Substitutions in a minibinder against a viral tail fiber protein

The surface covered by the binder was an exposed strand edge, a neighbouring hydrophobic patch and the adjoining loops of a tail fiber protein from a prokaryotic dsDNA virus. All structures and changes in binding described here came from prediction, and none was measured.

Target sequence: MATTVTTATLKVDITETITLNGTTYDKTTTQSITGIAQYTSRVYQLKASTTHTVVEFASDPSNNVFDSDDFKYMRITNLDDTNAVNLTFATESNVGCAFQLDAGESFVISALTVDSNTSGGAITTLGHTISDLFIRTGASETDVEIVVATA

Starting binder, 77 residues: RKIYFFVRYKGKEYDVVELDLDKQDGVTEEDFAKRARKGLKKVRKEAGDYSDDEFFQNAFQNLIELFLQMMQELGLI

Modelled complex:
Amino acid sequence: MATTVTTATLKVDITETITLNGTTYDKTTTQSITGIAQYTSRVYQLKASTTHTVVEFASDPSNNVFDSDDFKYMRITNLDDTNAVNLTFATESNVGCAFQLDAGESFVISALTVDSNTSGGAITTLGHTISDLFIRTGASETDVEIVVATA
Amino acid sequence: RKIYFFVRYKGKEYDVVELDLDKQDGVTEEDFAKRARKGLKKVRKEAGDYSDDEFFQNAFQNLIELFLQMMQELGLI
């Protein structure tokens, strides 16, 4: 068989359920992310008091590096019952951000384009500019689940 | 919860803006831009380099873009 590219659709459902004053509200929003050729889901057992490089991207990738041009979706979930971790997102454009991910929380990145009133125009998505994800643990070993889907 | 925005200049990371996401005052693009300008001015002073205008102009624009992307991903916009 010659090269056959089979792609899939990643379906992401967000469901909110709340009861206010005896009335229950249920809402589900679905995002369908097409063109997925690779899907990785891993649980990392991260050593305490250590900064870990858990995901790398490059535009011309080598072994164990994702292609930043193919990025579609990433989810990070702190699976711990009590301990937080610190996420650091570094980009190819020499800026980045960092924030704490508490026990049980998730952070999701999709390939979105934003428009800035200050710069005036379409902006690259975070997924196209991300170069590394670092996770720093506190005093305890902490399990973190990471999902990456690419074209 | 706090989110820190940084710049990497000549191999070193410098904090530029700290947001406290638990506060309810709106952090708008305009407010972030003002804080980013102030923070980048401090970085240039600390690094002792006032001649690299192109880098810092690009860093400013890239910080705005990153702020908007992160706010959208955090569900704040």

The binder's first strand ran along the target's, with binder Y4, F6 and R8 forming backbone hydrogen bonds to target A98, G96 and N94, respectively. Its second helix lay across target V95, C97, F99 and F107 and reached the loops beyond. Each variant was made from, and compared with, the best design up to that point, called the parent. All substitutions were in the binder.

1. L66→V and L68→I changed the second helix, where L66 had rested on target V95, G96 and C97, and L68 on target V114 and S116. Predicted affinity diminished relative to the parent, which was kept. V66 touched target C97 and H128 but no longer V95 or G96, and I68 made no lasting contact. Both new side chains branch at the β-carbon, which suits helices poorly, and valine also has less reach; either substitution could have been responsible.

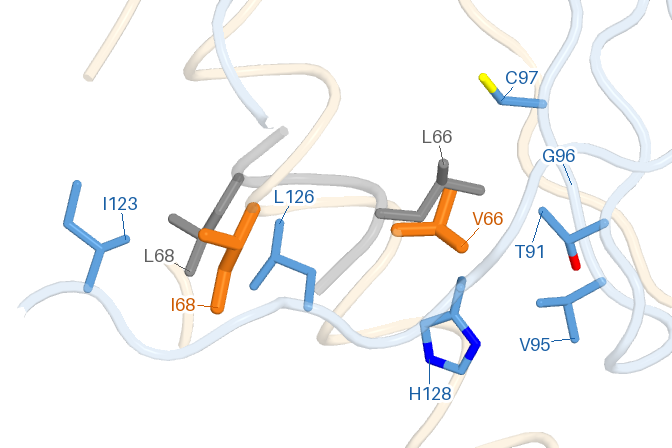
L66→V and L68→I near target V95, G96, C97 and H128, with old side chains gray, new ones orange and target residues blue. Throughout, dashed lines are the polar contacts of just the one model drawn; some don't hold up in repeat predictions, and the text doesn't count them.

2. F5→L replaced a ring in the first strand that had lain against target C97. The direction of predicted binding was steeply downward, and the variant was dropped. It could not be placed reliably on the target, so there were no new contacts to read. As leucine is also hydrophobic, the size or flat shape of the ring probably mattered, perhaps in supporting the binder's own fold as well.

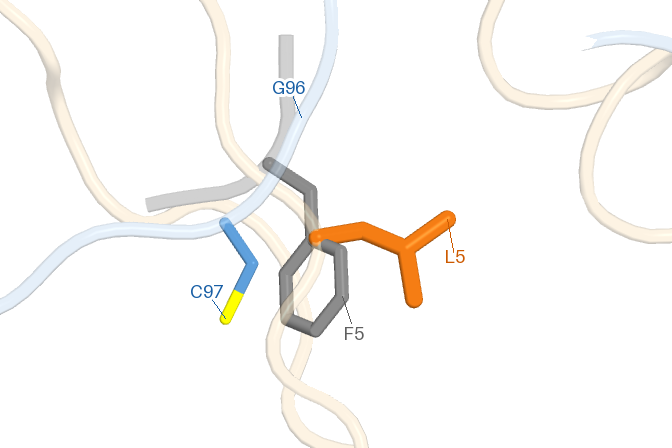
F5→L beside target G96 and C97.

3. F6→S and R8→M altered the same strand. F6 had covered target T88, G96 and C97, and the backbones of both residues had paired with the target strand. When these were introduced, modelled binding was greatly weakened, and the parent stayed. No dependable complex emerged. Glycine leaves room for a ring to lie across a strand, and serine could hardly fill the space over target G96, although R8→M may have contributed too.

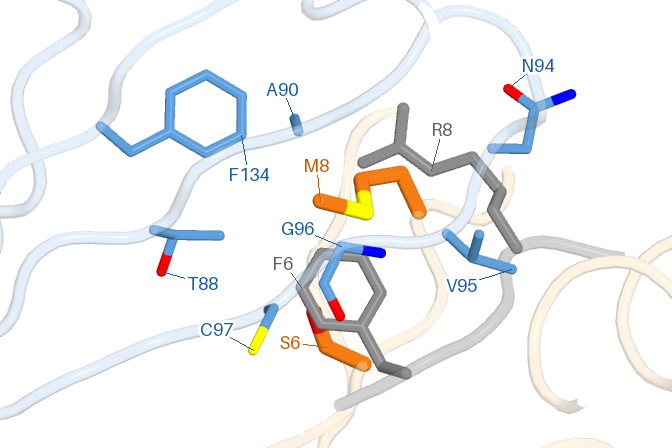
F6→S and R8→M with target T88, N94, G96 and C97.

4. F5→R exchanged the ring on target C97, while I64→V shortened a helix residue that had only grazed target S116 and T118. The verdict was sharply reduced predicted binding, and neither was kept. The binder's position became uncertain. A charge in place of a hydrophobic ring was the likelier cause, given the result with leucine, but it was not tested alone.

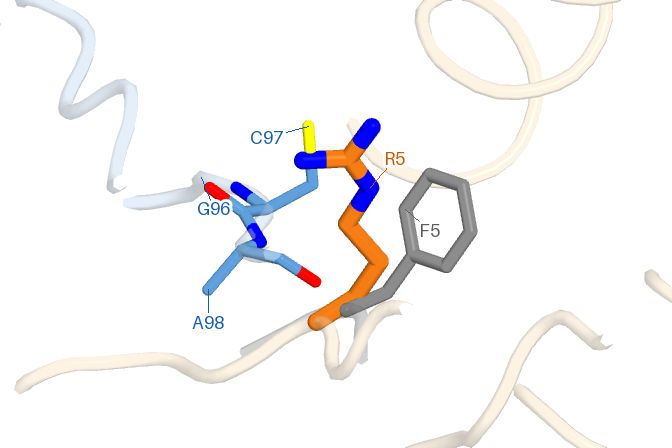
F5→R, laid onto the parent's pose, near target G96, C97 and A98.

5. F5→I and F55→I removed the rings that had met target C97 and, from the second helix, target N94. With these changes the computed affinity fell a long way, and the parent stood. Again the model found no convincing arrangement. The share due to F55→I was unknown, but every replacement of binder F5 had now fared badly, consistent with a need for its ring.

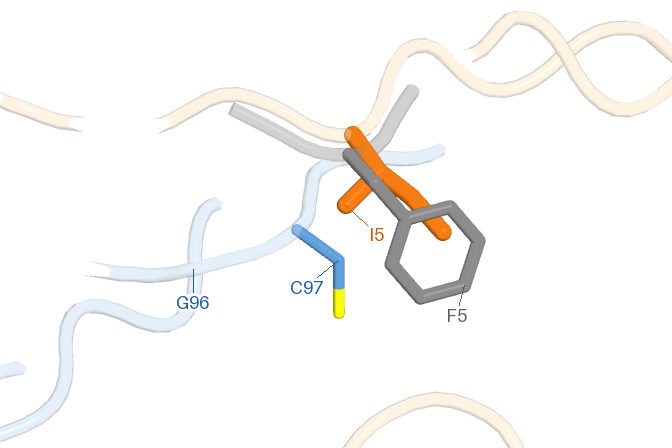
F5→I, laid onto the parent's pose, next to target G96 and C97.

6. R1→V changed the binder's N-terminal residue, which had formed a salt bridge with target E105. Predicted affinity declined against the parent, so arginine stayed. V1 only brushed target F99, and binder E29 lost its hydrogen bonds to target T118. Valine seemed to give up the salt bridge while being too short to offer much hydrophobic contact in return.

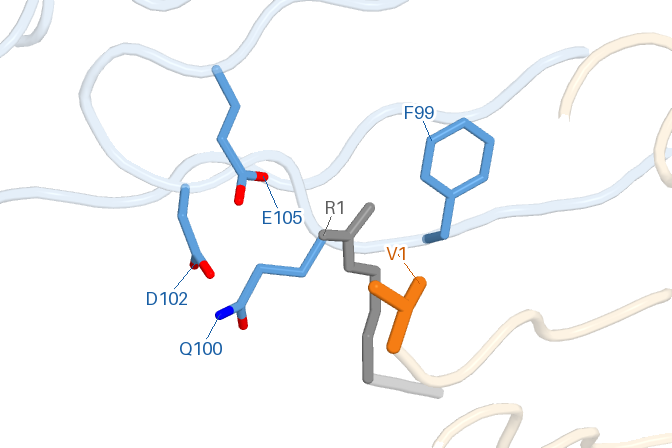
R1→V near target F99, D102 and E105.

7. N62→L replaced a helix residue that had hydrogen-bonded to the backbone of target S93 and touched S93 and V95. Predicted binding moved downward, and the substitution was discarded. L62 met target V95 and H128 but lost S93. Leucine is about the size of asparagine yet has no side-chain hydrogen-bonding group, which suggested that the polar link to this loop was worth more than the new packing.

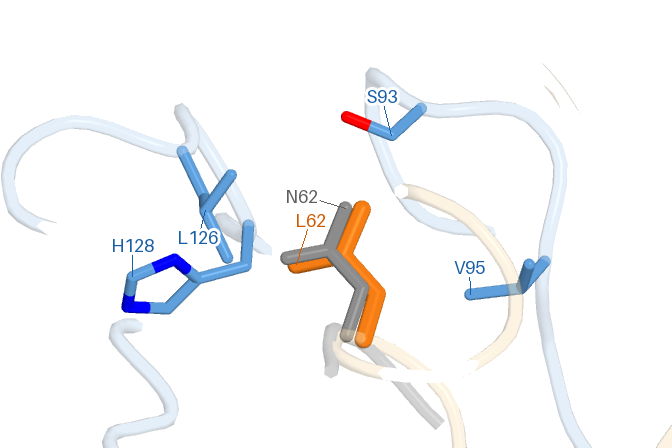
N62→L among target S93, V95 and H128.

8. R1→Y and L66→Q replaced the salt-bridge partner of target E105 and the leucine over target V95, G96 and C97. When both entered the parent, expected binding was severely weakened, and they went no further. The complex was too uncertain to interpret. A polar amide would plausibly sit badly on that nonpolar stretch, but its effect could not be separated from the tyrosine's.

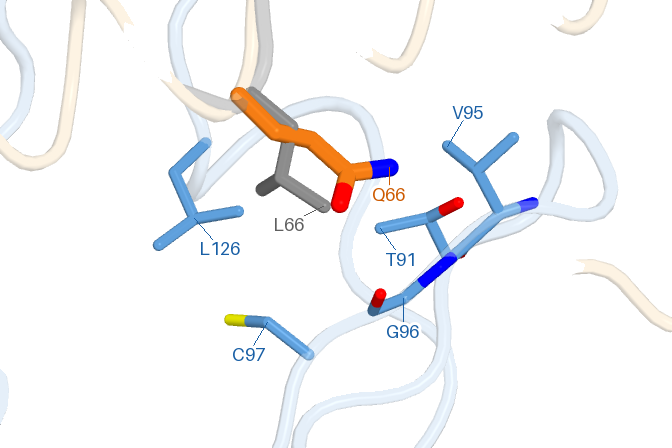
L66→Q, laid onto the parent's pose, over target V95, G96 and C97.

9. R1→I was combined with E73→K. R1 had paired with target E105, while E73, late in the second helix, had touched target F107, I109 and L112 and hydrogen-bonded to the backbone of S110. The predicted verdict was heavily reduced binding, leaving the parent in place. No trustworthy binding mode was found. Lysine cannot accept a hydrogen bond as glutamate does, and isoleucine cannot form a salt bridge, so both may have cost something.

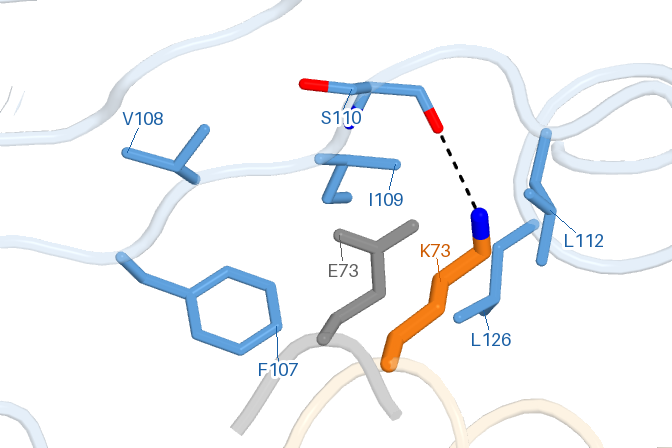
E73→K beside target F107, I109, S110 and L112.

10. I3→F enlarged a strand residue that had contacted target F99, and F60→M replaced a helix ring that had contacted target T118. Modelled affinity fell, and the pair was set aside. F3 reached target C97 as well as F99, but M60 held no stable contact, and binder E29 lost hydrogen bonds to target S116 and T118. Those losses may have outweighed the wider contact at position 3.

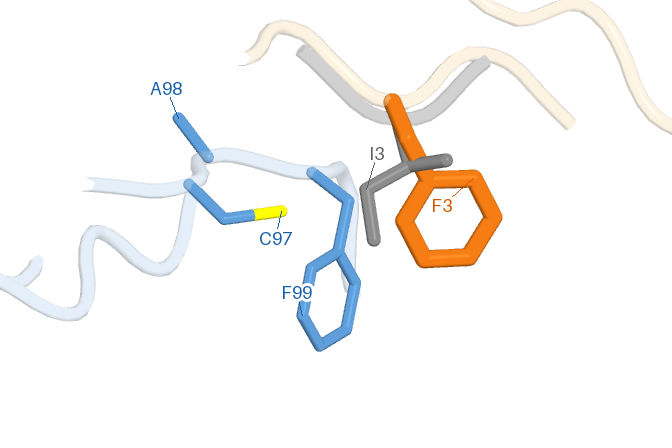
I3→F against target C97, A98 and F99.

11. I3→M came with E65→A, at the strand position on target F99 and a helix position that had leaned on target I123. Predicted affinity improved over the parent, and this variant succeeded it. M3 kept target F99, and A65 lightly touched target V114 and H128. Binder L66 gained target T91 and H128, and binder Q69 gained a hydrogen bond to the backbone of target A111. Small, helix-favoring alanine may have let the helix settle closer, though the methionine could equally have helped.

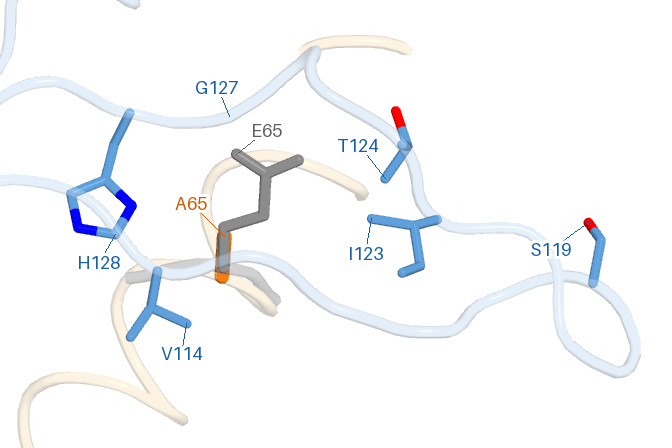
E65→A near target V114, I123 and H128.

12. Q69→M replaced a helix residue that, in the new parent, had hydrogen-bonded to target H128 and the A111 backbone and touched V114 and H128. Predicted binding showed no clear movement in either direction, so the parent was retained. M69 lay among target L112, V114, L126 and I130. Hydrophobic contact apparently made up for the lost hydrogen bonds, but no more.

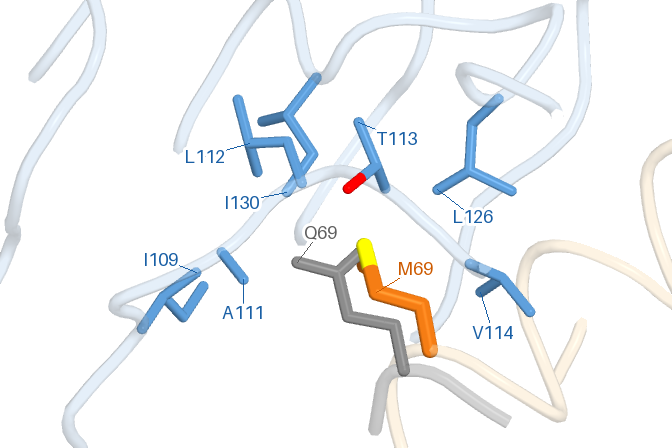
Q69→M among target L112, V114, L126 and I130.

13. Q69→L replaced the same glutamine, with its bonds to target A111 and H128. When it was introduced, predicted binding improved, and the variant became the parent. L69 nestled against target A111, L112, T113, V114 and I130. Since methionine had only broken even, being nonpolar was seemingly not enough; the more compact, less flexible leucine probably fitted this recess better.

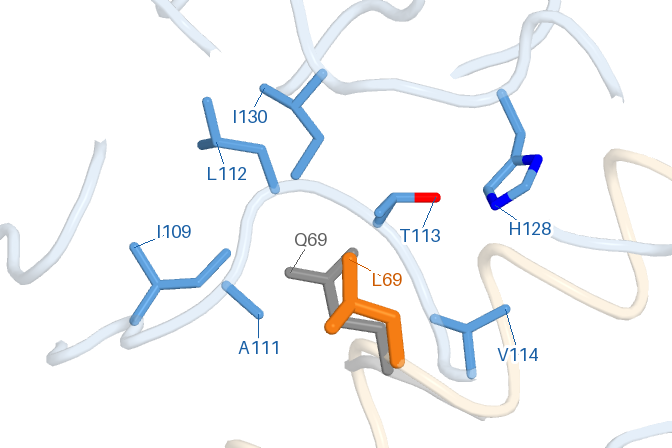
Q69→L with target A111, L112, T113, V114 and I130.

14. L68→F and E73→K both lay in the second helix. L68 now only skimmed target V114 and T118, whereas E73 touched target I109 and hydrogen-bonded to S110, including its backbone. The verdict was reduced computed binding, and both were rejected. F68 scarcely met target V114, K73 touched A111 without bonding to S110, and binder M70 lost target F99 and F107. The charge reversal was a reasonable suspect, although it was never tried by itself.

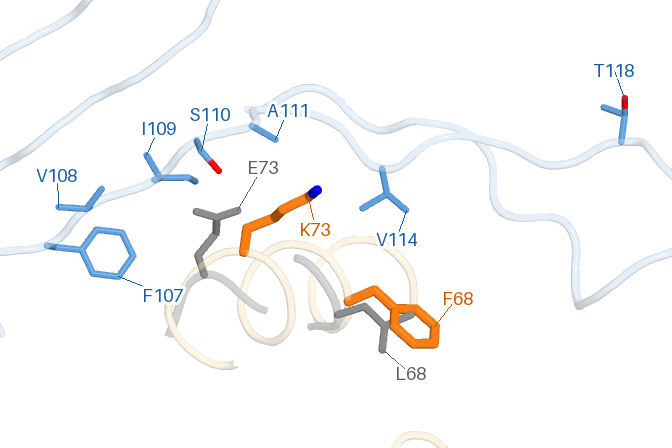
E73→K and L68→F near target I109, S110, A111 and V114.

15. R1→M and L74→M changed opposite ends of the binder. R1 had made a salt bridge with target E105 and a hydrogen bond to the Q100 backbone, and L74 had rested on target F107. Predicted affinity rose, and both were carried forward in a new parent. M1 lay against target F99, and M74 stayed on F107. Methionine often sits well on aromatic rings, and at position 1 it may have supplied the reach that valine lacked. Neither substitution could be credited alone, but the salt bridge appeared dispensable here.

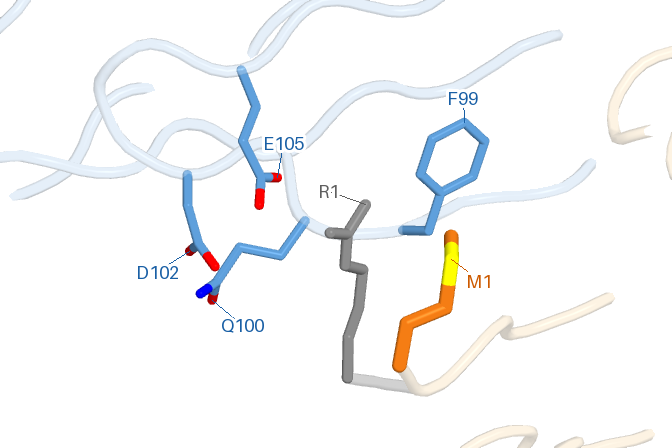
R1→M near target F99, Q100 and E105.

16. L69→D and Q72→R put charges into the second helix, where L69 had contacted target A111, L112, T113 and I130, and Q72 had hydrogen-bonded to target T118. Predicted affinity diminished greatly versus the parent, which was kept. Neither new residue held a contact, and binder N62 and E73 lost hydrogen bonds to target S93 and S110, respectively. A short carboxylate was probably a poor match for the recess that leucine had filled, though arginine may have added to the loss.

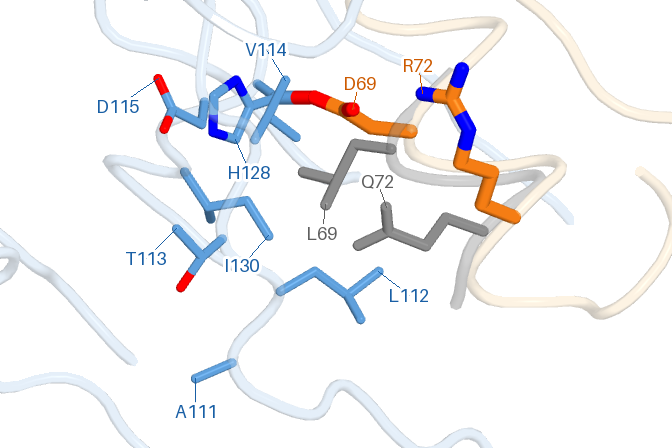
L69→D and Q72→R with target A111, L112, T113 and I130.

17. Q61→V changed a helix residue touching target T125, and I77→D changed the C-terminal residue, which had glanced off target T118. Predicted binding stayed about level, and the parent remained. V61 contacted target I123 and L126, while D77 made no persistent contact. These peripheral positions seemed tolerant, unless opposing effects had cancelled.

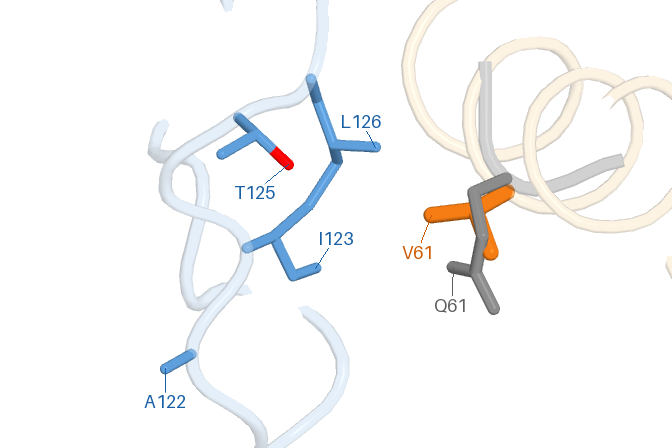
Q61→V beside target I123, T125 and L126.

The best design overall was variant 15, carrying R1→M, I3→M, E65→A, Q69→L and L74→M. Its interface was modelled with confidence, and its predicted binding was far better than that of the start.

Final binder: MKMYFFVRYKGKEYDVVELDLDKQDGVTEEDFAKRARKGLKKVRKEAGDYSDDEFFQNAFQNLIALFLLMMQEMGLI

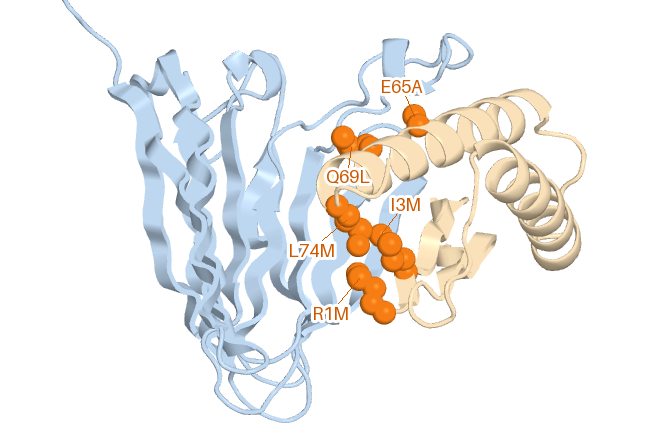
The final complex, with the target pale blue, the binder pale orange and side chains that differ from the start as orange spheres.

For this target, the predictions favored a strand paired with target N94, G96 and A98 through the backbone of binder residues 8, 6 and 4, with phenylalanine at binder position 5 and probably 6. They also favored nonpolar cover of the adjacent patch: methionines at binder 1, 3, 70 and 74 over target F99 and F107, and leucines at 63 and 66 over target V95. Against the loops, they favored leucine at binder 69, beside target L112 and I130, and possibly a small residue at 65. The polar contacts that appeared worth keeping were binder N62 to target S93 and, less certainly, binder E73 to target S110.

The predictions argued most clearly against losing the ring at binder 5, replacing N62 with leucine or shortening residue 1 to valine. On the weaker evidence of paired substitutions, they also disfavored serine at binder 6, a shorter or polar side chain at 66, aspartate at 69 and lysine at 73.